Designing a minibinder for a Tyr recombinase domain

The target is a bacterial Tyr recombinase domain-containing protein.

Target sequence: MRSEWIPKGDFEMILAALTPENRLACEVSLATGLRINDVLALTPDKVRKQRFTVYEQKTGKARRVRLPADLVERCLACSGQHYVFQHRLNGRYHRTRQAVWKDLKKTAERFNVRKNITPHSARKEYAVEEFERCGGDLKRVQRLLCHSSEAVTALYAMANVLNKKARF

Starting binder: EEDEDDELDEEDMEEAMEVMAALMVSAFENIISGDGSGEEREFYLRVFLLFLDWYEDLYEDYVERRRRR

Computed backbone of the complex, before any changes:
């Protein structure tokens, strides 16, 4: 059997190759479930409290967050006056998500991630079969309206499998 | 003020989406293979969800940018 996916160690290696601040932003997102814009908008005053409320920018919903103490320390160590993740050129603004995405793209090019893994791999067949068996939540997929890519359809089918059953 | 040096052009957006998709597929396949510990599966699930959120946000930016043309 031939593997076309990234082992866990390689995921960590890709994250470690991002700039230190962008890596920390990813680690905060992974630990809290916060979306990227909400992570990038964190202030040192909030992070210092370790437990705090975030009003999600995309939804407006309140979310109670607990940040592990080691991440608090690292956030405060990199923090500017206004934001934990300050903009590179102007500390009155936070870092943009585009800067993080650009760093990810450049880092992935160094590891040739796109060339080795595609959504068209044979293993996506599990996601499609489970999507059809469970009656798939196509409404979530169709929200994007311009979502015509077979690859993106497969990604949402995989998300549905992980949400509903995820066994095997 | 805003800093255009951090902007992604349309080609960069497409490439970043491809990277995010590749990472999501890899995370998904690691979960489905079933060989990892519960901790490893939790890690891959968090990775999948992270890049799904990023993909959605970037896709919305991408569509909005093309709509202005």
């Amino acid at each position: 059997m031939r593997s076309e996916w990234i082992p866990k160690g390689d995921f960590e290696m890709i994250l470690a190759a991002l700039t230190p601040e962008n890596r920390l932003a990813c680690e905060v997102s992974l630990a809290t479930g916060l979306r990227i814009n909400d992570v990038l908008a964190l202030t040192p005053d909030k992070v210092r409290k370790q437990r705090f409320t975030v009003y999600e920018q995309k939804t407006g919903k309140a979310r109670r967050v607990r940040l592990p103490a080691d991440l608090v320390e690292r956030c405060l160590a990199c923090s500017g006056q206004h934001y934990v993740f300050q903009h590179r050129l102007n500390g009155r603004y936070h870092r943009t998500r585009q800067a993080v995405w650009k760093d990810l793209k450049k880092t992935a090019e160094r590891f040739n991630v796109r060339k080795n893994i595609t959504p068209h791999s044979a293993r996506k067949e599990y996601a499609v079969e489970e999507f059809e068996r469970c009656g798939g939540d196509l409404k979530r997929v169709q929200r994007l309206l311009c979502h015509s890519s077979e690859a993106v359809t497969a990604l949402y089918a995989m998300a549905n499998v992980l949400n509903k059953k995820a066994r095997f | 003020e805003e800093d255009e040096d951090d902007e992604l052009d349309e080609e960069d957006m497409e490439e970043a989406m491809e990277v995010m998709a590749a990472l999501m597929v890899s995370a998904f396949e690691n979960i489905i293979s079933g060989d990892g510990s519960g901790e490893e599966r939790e890690f891959y699930l968090r990775v999948f969800l992270l890049f799904l959120d990023w993909y959605e946000d970037l896709y919305e930016d991408y569509v909005e940018r093309r709509r202005r043309r």

All structures and binding outcomes here are computed, not measured.

The A16F, A21I, W54M variant roughly keeps the predicted interaction strength of the starting binder. Binder W54 touches target C26, I36, V100, W101 and L104, and the slimmer methionine misses C26 and V100. On the first helix, binder F16 adds packing against target W101, L104 and K105, which may compensate. The changes are not kept.

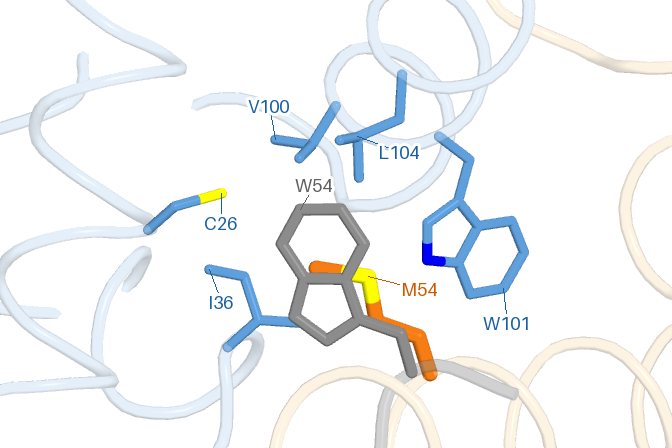
W54M beside target C26, I36, V100, W101 and L104, with the old side chain gray, the new orange and the target blue. These views use one predicted model apiece and draw its polar contacts as dashes; the description keeps to bonds found in a majority of the models.

After D12E, A27W and D61E, predicted affinity is far lower than at the start. Binder residue 12 keeps its charge but loses its salt bridge to target K105, and binder W54 leaves target W101. These losses may outweigh the new contacts of binder W27 with target F11 and binder E61 with target Q98 and W101.

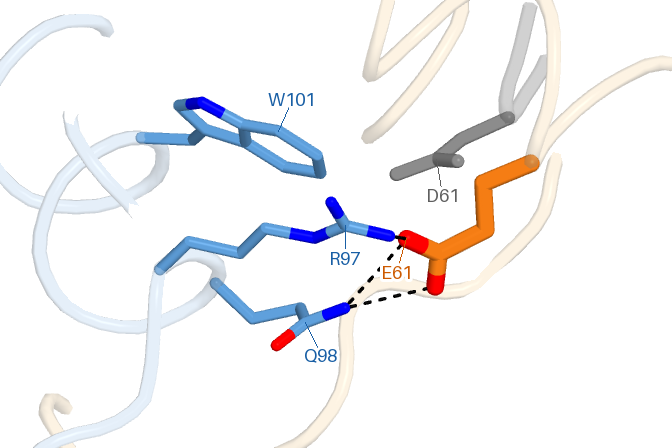
D61E with target R97, Q98 and W101.

Predicted affinity following L23G, E29D and L45E decreases relative to the start. The two binder leucines lose their hydrophobic contacts with target V113 and L162, and glycine may also loosen the first helix. A new salt bridge from binder D29 to target R123 is apparently not enough to compensate.

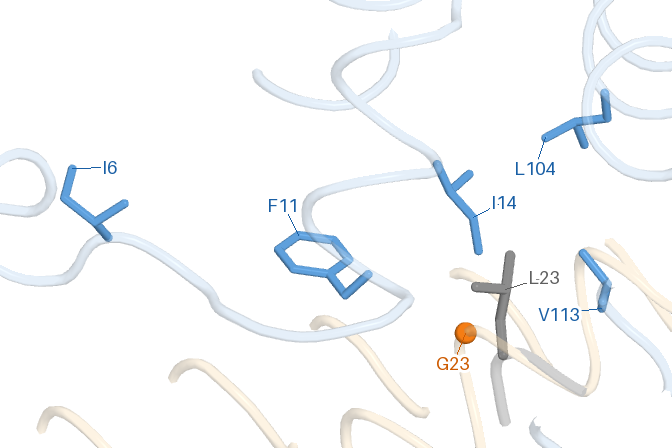
L23G near target F11, I14 and V113.

Against the starting binder, the E7R, E15F, F28L, I32M variant wins on predicted affinity. Binder E15 pairs with target K105 but sits close to the like charge of E109. Phenylalanine gives up the salt bridge, removes that repulsion and lies across target K105, A108, E109 and R114. In a shifted pose, binder L28 meets target L155, so the gain cannot be assigned to one change. All four are carried forward.

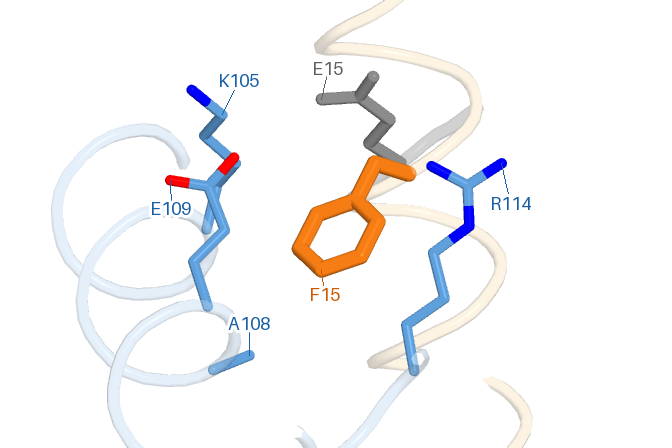
E15F with target K105, A108, E109 and R114.

Bearing D6H, D12E, F43W and L58V, the binder is predicted to bind far less strongly than the best design so far. Glutamate at binder position 12 again fails to bridge to target K105, suggesting that the shorter aspartate fits better. Binder residue 6 loses target A99, and the bulkier binder W43 trades target M1 and W5 for L30 as the pose moves.

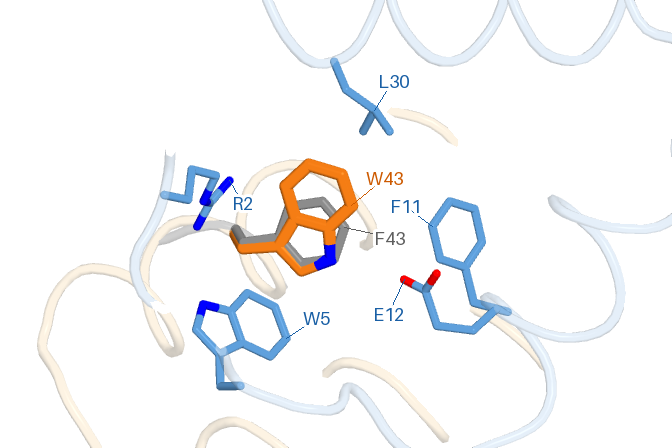
F43W near target W5, F11 and L30, with the old binder laid onto the new pose.

The modelled interaction of the E39D, L45P, R46Y, L58I variant loses much strength against the best design so far. No reliable pose emerges, so new contacts are unknown. Before the changes, binder L45, R46 and L58 rest on target L145, L30 and W101, respectively. Proline lacks the backbone hydrogen that a helix needs and may distort the second helix.

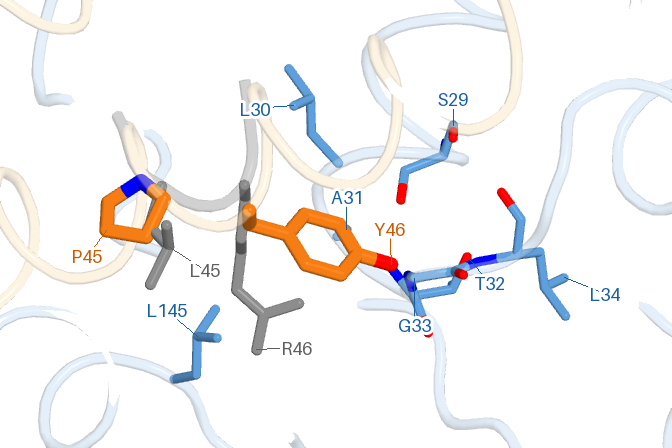
R46Y and L45P near target L30 and L145, with the variant laid onto the earlier design's pose.

After L8M, L23M and E29M, computed affinity is about the same as for the best design so far. Binder M8 still lies against target W101 and K102, and binder M23 keeps target F11 and I14. Methionine, greasy and similar in size, seems a workable stand-in for these leucines. None of the changes is kept.

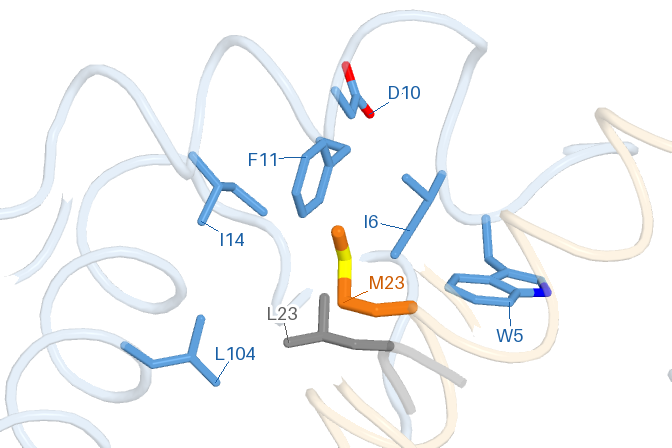
L23M near target D10, F11 and I14.

Following E1R, D5N, V25I and V47T, expected affinity decreases from the best design so far. Binder residue 5 loses its backbone hydrogen bond to target K102, and binder residue 25 leaves target M158 and L162. Binder T47 still touches target F11, but its hydroxyl may suit that aromatic surface less than valine's methyl does.

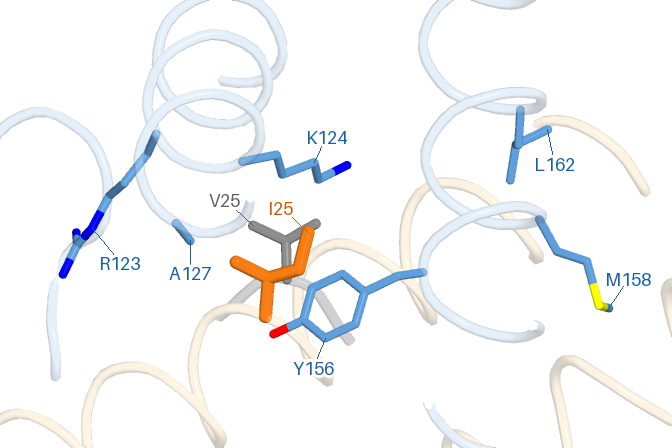
V25I near target A127, M158 and L162.

Against the best design so far, the D3F, F15Q, F51M variant wins on computed affinity. In the binder's opening loop, residue 3 moves from target L89 to H87. Binder Q15 keeps only target K105, and binder M51 just grazes target F11, so these contacts do not explain the gain. The shifted pose may, as binder M24, I31 and F48 now meet target L162, V152 and L155. The broad contact of binder F15 is evidently dispensable here. All three changes are carried forward.

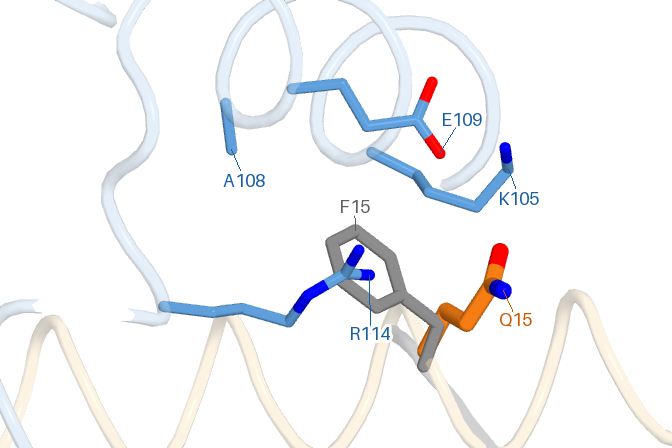
F15Q with target K105, A108, E109 and R114.

Bearing F43W, L58K, Y59D and E60W, the binder is expected to bind far less strongly than the new best design. Binder residue 60 loses its salt bridge to target K58, and binder residue 59 leaves target K165. The lysine at binder position 58 still touches target W101, but brings positive charge to a stretch facing basic target residues, a plausible further cost.

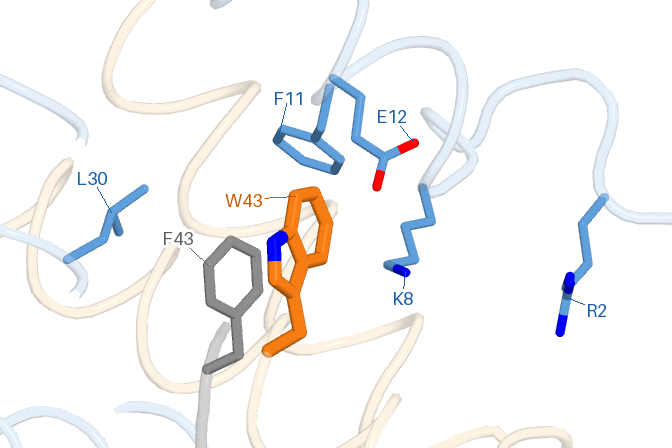
F43W near target K8, F11 and E12.

The predicted interaction of the V19T, Y44V, Y59H variant loses strength against the best design so far. Binder T19 brings a polar group to hydrophobic target L104 and A108 and no longer reaches R114. Binder V44 cannot make tyrosine's hydrogen bond to target E12, and binder H59 loses target K165. Any of these could contribute.

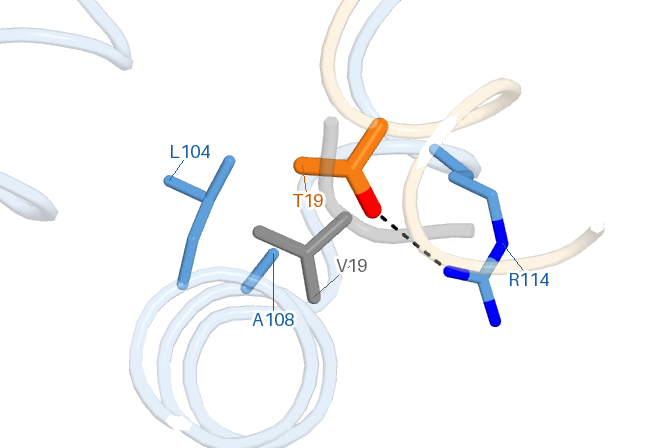
V19T with target L104, A108 and R114.

After E18D, M20F, L50V and Y62R, modelled affinity is about level with the best design so far. Binder F20 retains target W101 and L104, and binder V50 retains target S29 and L30, so both sites seem to accept another hydrophobic shape. Binder residue 62 loses target F168 without an evident net cost. The changes are not kept.

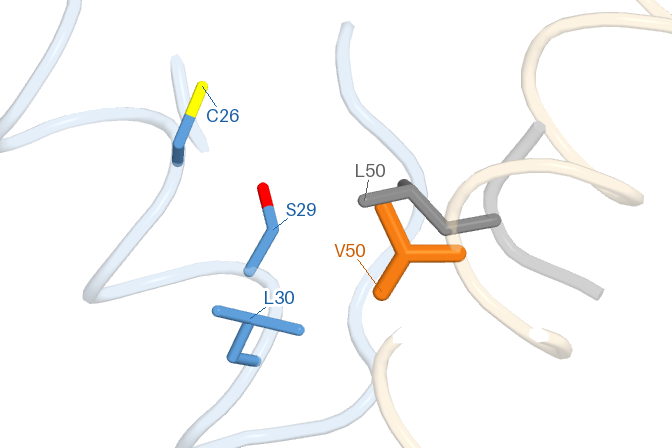
L50V with target C26, S29 and L30.

Computed affinity following F3I, W54M and D61G decreases from the best design so far. Binder M54 again misses target C26 and V100, this time without F16 alongside. Binder I3 leaves target H87, and binder G61 cannot bridge to target R97. Binder E56 and D57 also lose their salt bridges to target R35, so weaker charge pairing may matter as much as the smaller side chain at 54.

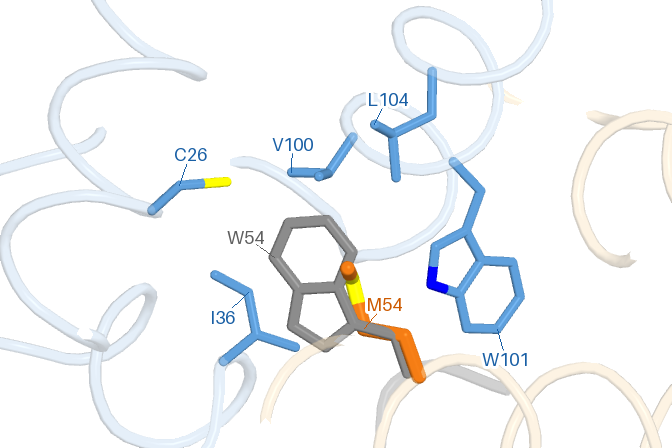
W54M among target C26, I36, V100, W101 and L104.

Against the best design so far, the V19I, V25I, F43Y variant roughly ties on predicted affinity. Binder I19 keeps valine's contacts and adds target K105, while binder I25 reaches target I117 and L155. Binder Y43 gains a hydrogen bond to target E12 as binder Y44 loses one, which looks like an even exchange. The best design is unchanged.

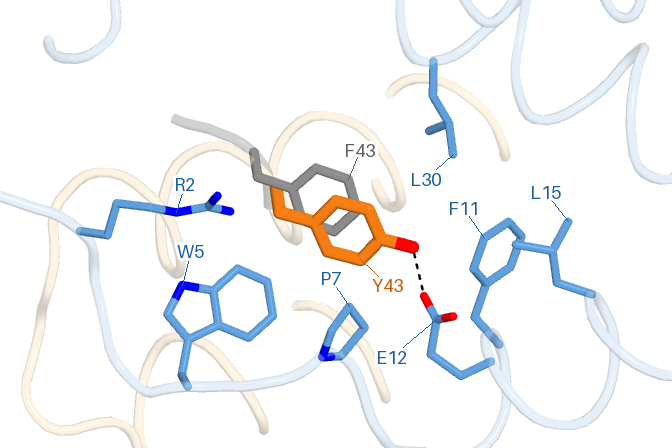
F43Y near target W5, P7, F11 and E12.

Bearing R46H, L58R and E60D, the binder is predicted to bind far less strongly than the best design so far. Its placement is too uncertain for contacts to explain the result. The replaced residues touch target L30, W101 and K58, respectively. Valine, isoleucine, lysine and arginine at binder position 58 all accompany large drops, which suggests a need for leucine's shape, although none is tested alone.

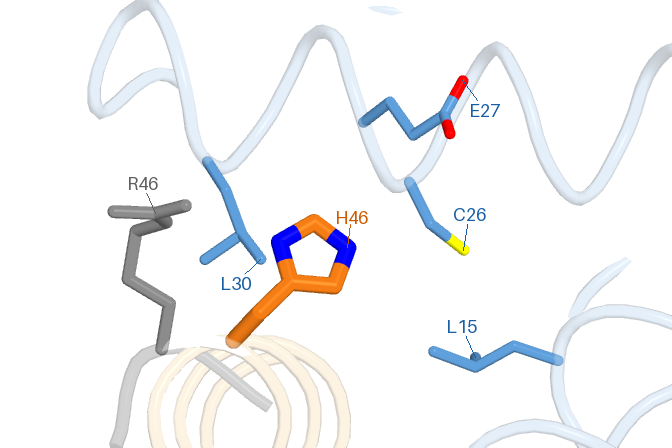
R46H near target L15, C26, E27 and L30.

The computed interaction of the F3S, L45I, W54V variant loses strength against the best design so far. Of tryptophan's target partners, binder V54 keeps only W101, probably leaving the hydrophobic pocket underfilled. Binder I45 also leaves target L145, and binder S3 only brushes target H87.

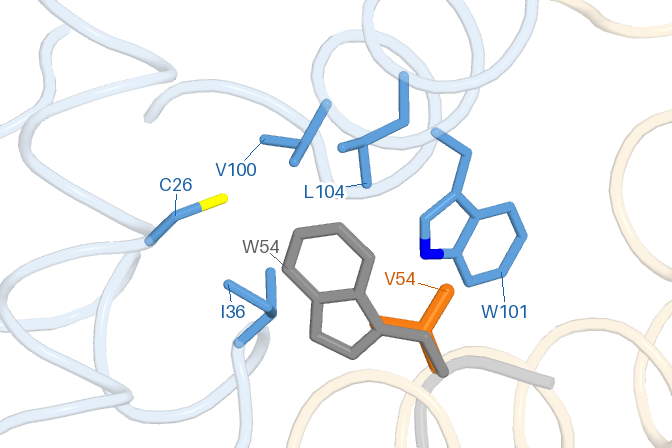
W54V among target C26, I36, V100, W101 and L104.

After L8Y, V25A and E29Q, predicted affinity is lower than for the best design so far. Binder Y8 keeps target W101 and K102 and adds Q98, while the other two positions make little contact before or after. The changed sites thus offer no clear explanation. The cost may lie elsewhere, where binder I31 leaves target V152 and binder Y55 loses its packing and hydrogen bond with target A166.

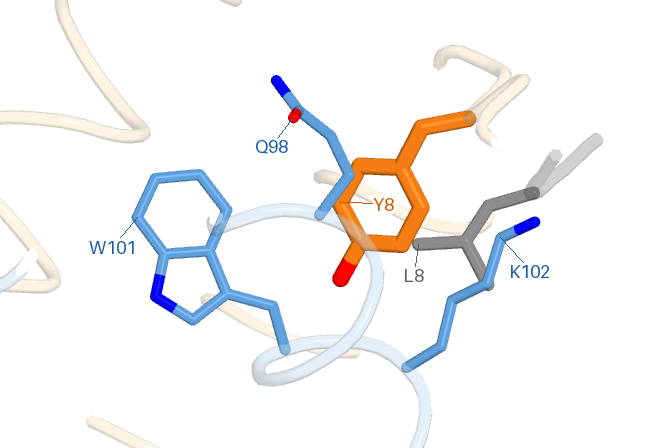
L8Y with target Q98, W101 and K102.

The best design overall carries D3F, E7R, E15Q, F28L, I32M and F51M. It is predicted to bind more strongly than the start, and its interface is modelled with confidence.

Final binder: EEFEDDRLDEEDMEQAMEVMAALMVSALENIMSGDGSGEEREFYLRVFLLMLDWYEDLYEDYVERRRRR

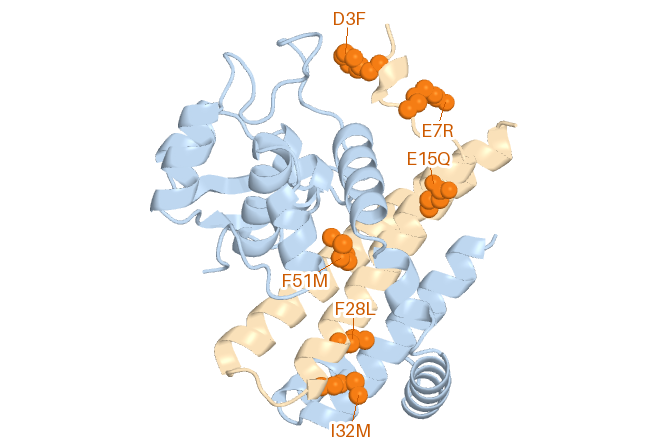
The final complex, with the target pale blue, the binder pale orange and side chains that differ from the start as orange spheres.

For this target, the predictions favor a hydrophobic binder face bordered by acids, though every preference is inferred from changes made in groups. At the centre, binder W54 fills the site formed by target C26, I36, V100, W101 and L104, with binder L58 also against target W101. Binder positions 8, 19, 20, 23 and 50 suit nonpolar side chains, with some freedom of shape. Binder M24, L28, I31, M32, L45 and F48 cover further hydrophobic surface around target L145, V152, L155 and L162, while binder F43 and Y44 lie by target F11 and E12.

The favored acids are binder D53, E56, D57, E60 and D61, facing target R35, K58 and R97, and binder D12, facing target K105. Both improved designs have an uncharged residue at binder position 15, near target E109. The predictions argue against glycine or proline in the binder's helices, threonine at 19 or 47, glutamate at 12, tryptophan at 43, a small side chain at 54, and replacing L45, R46, L58 or E60.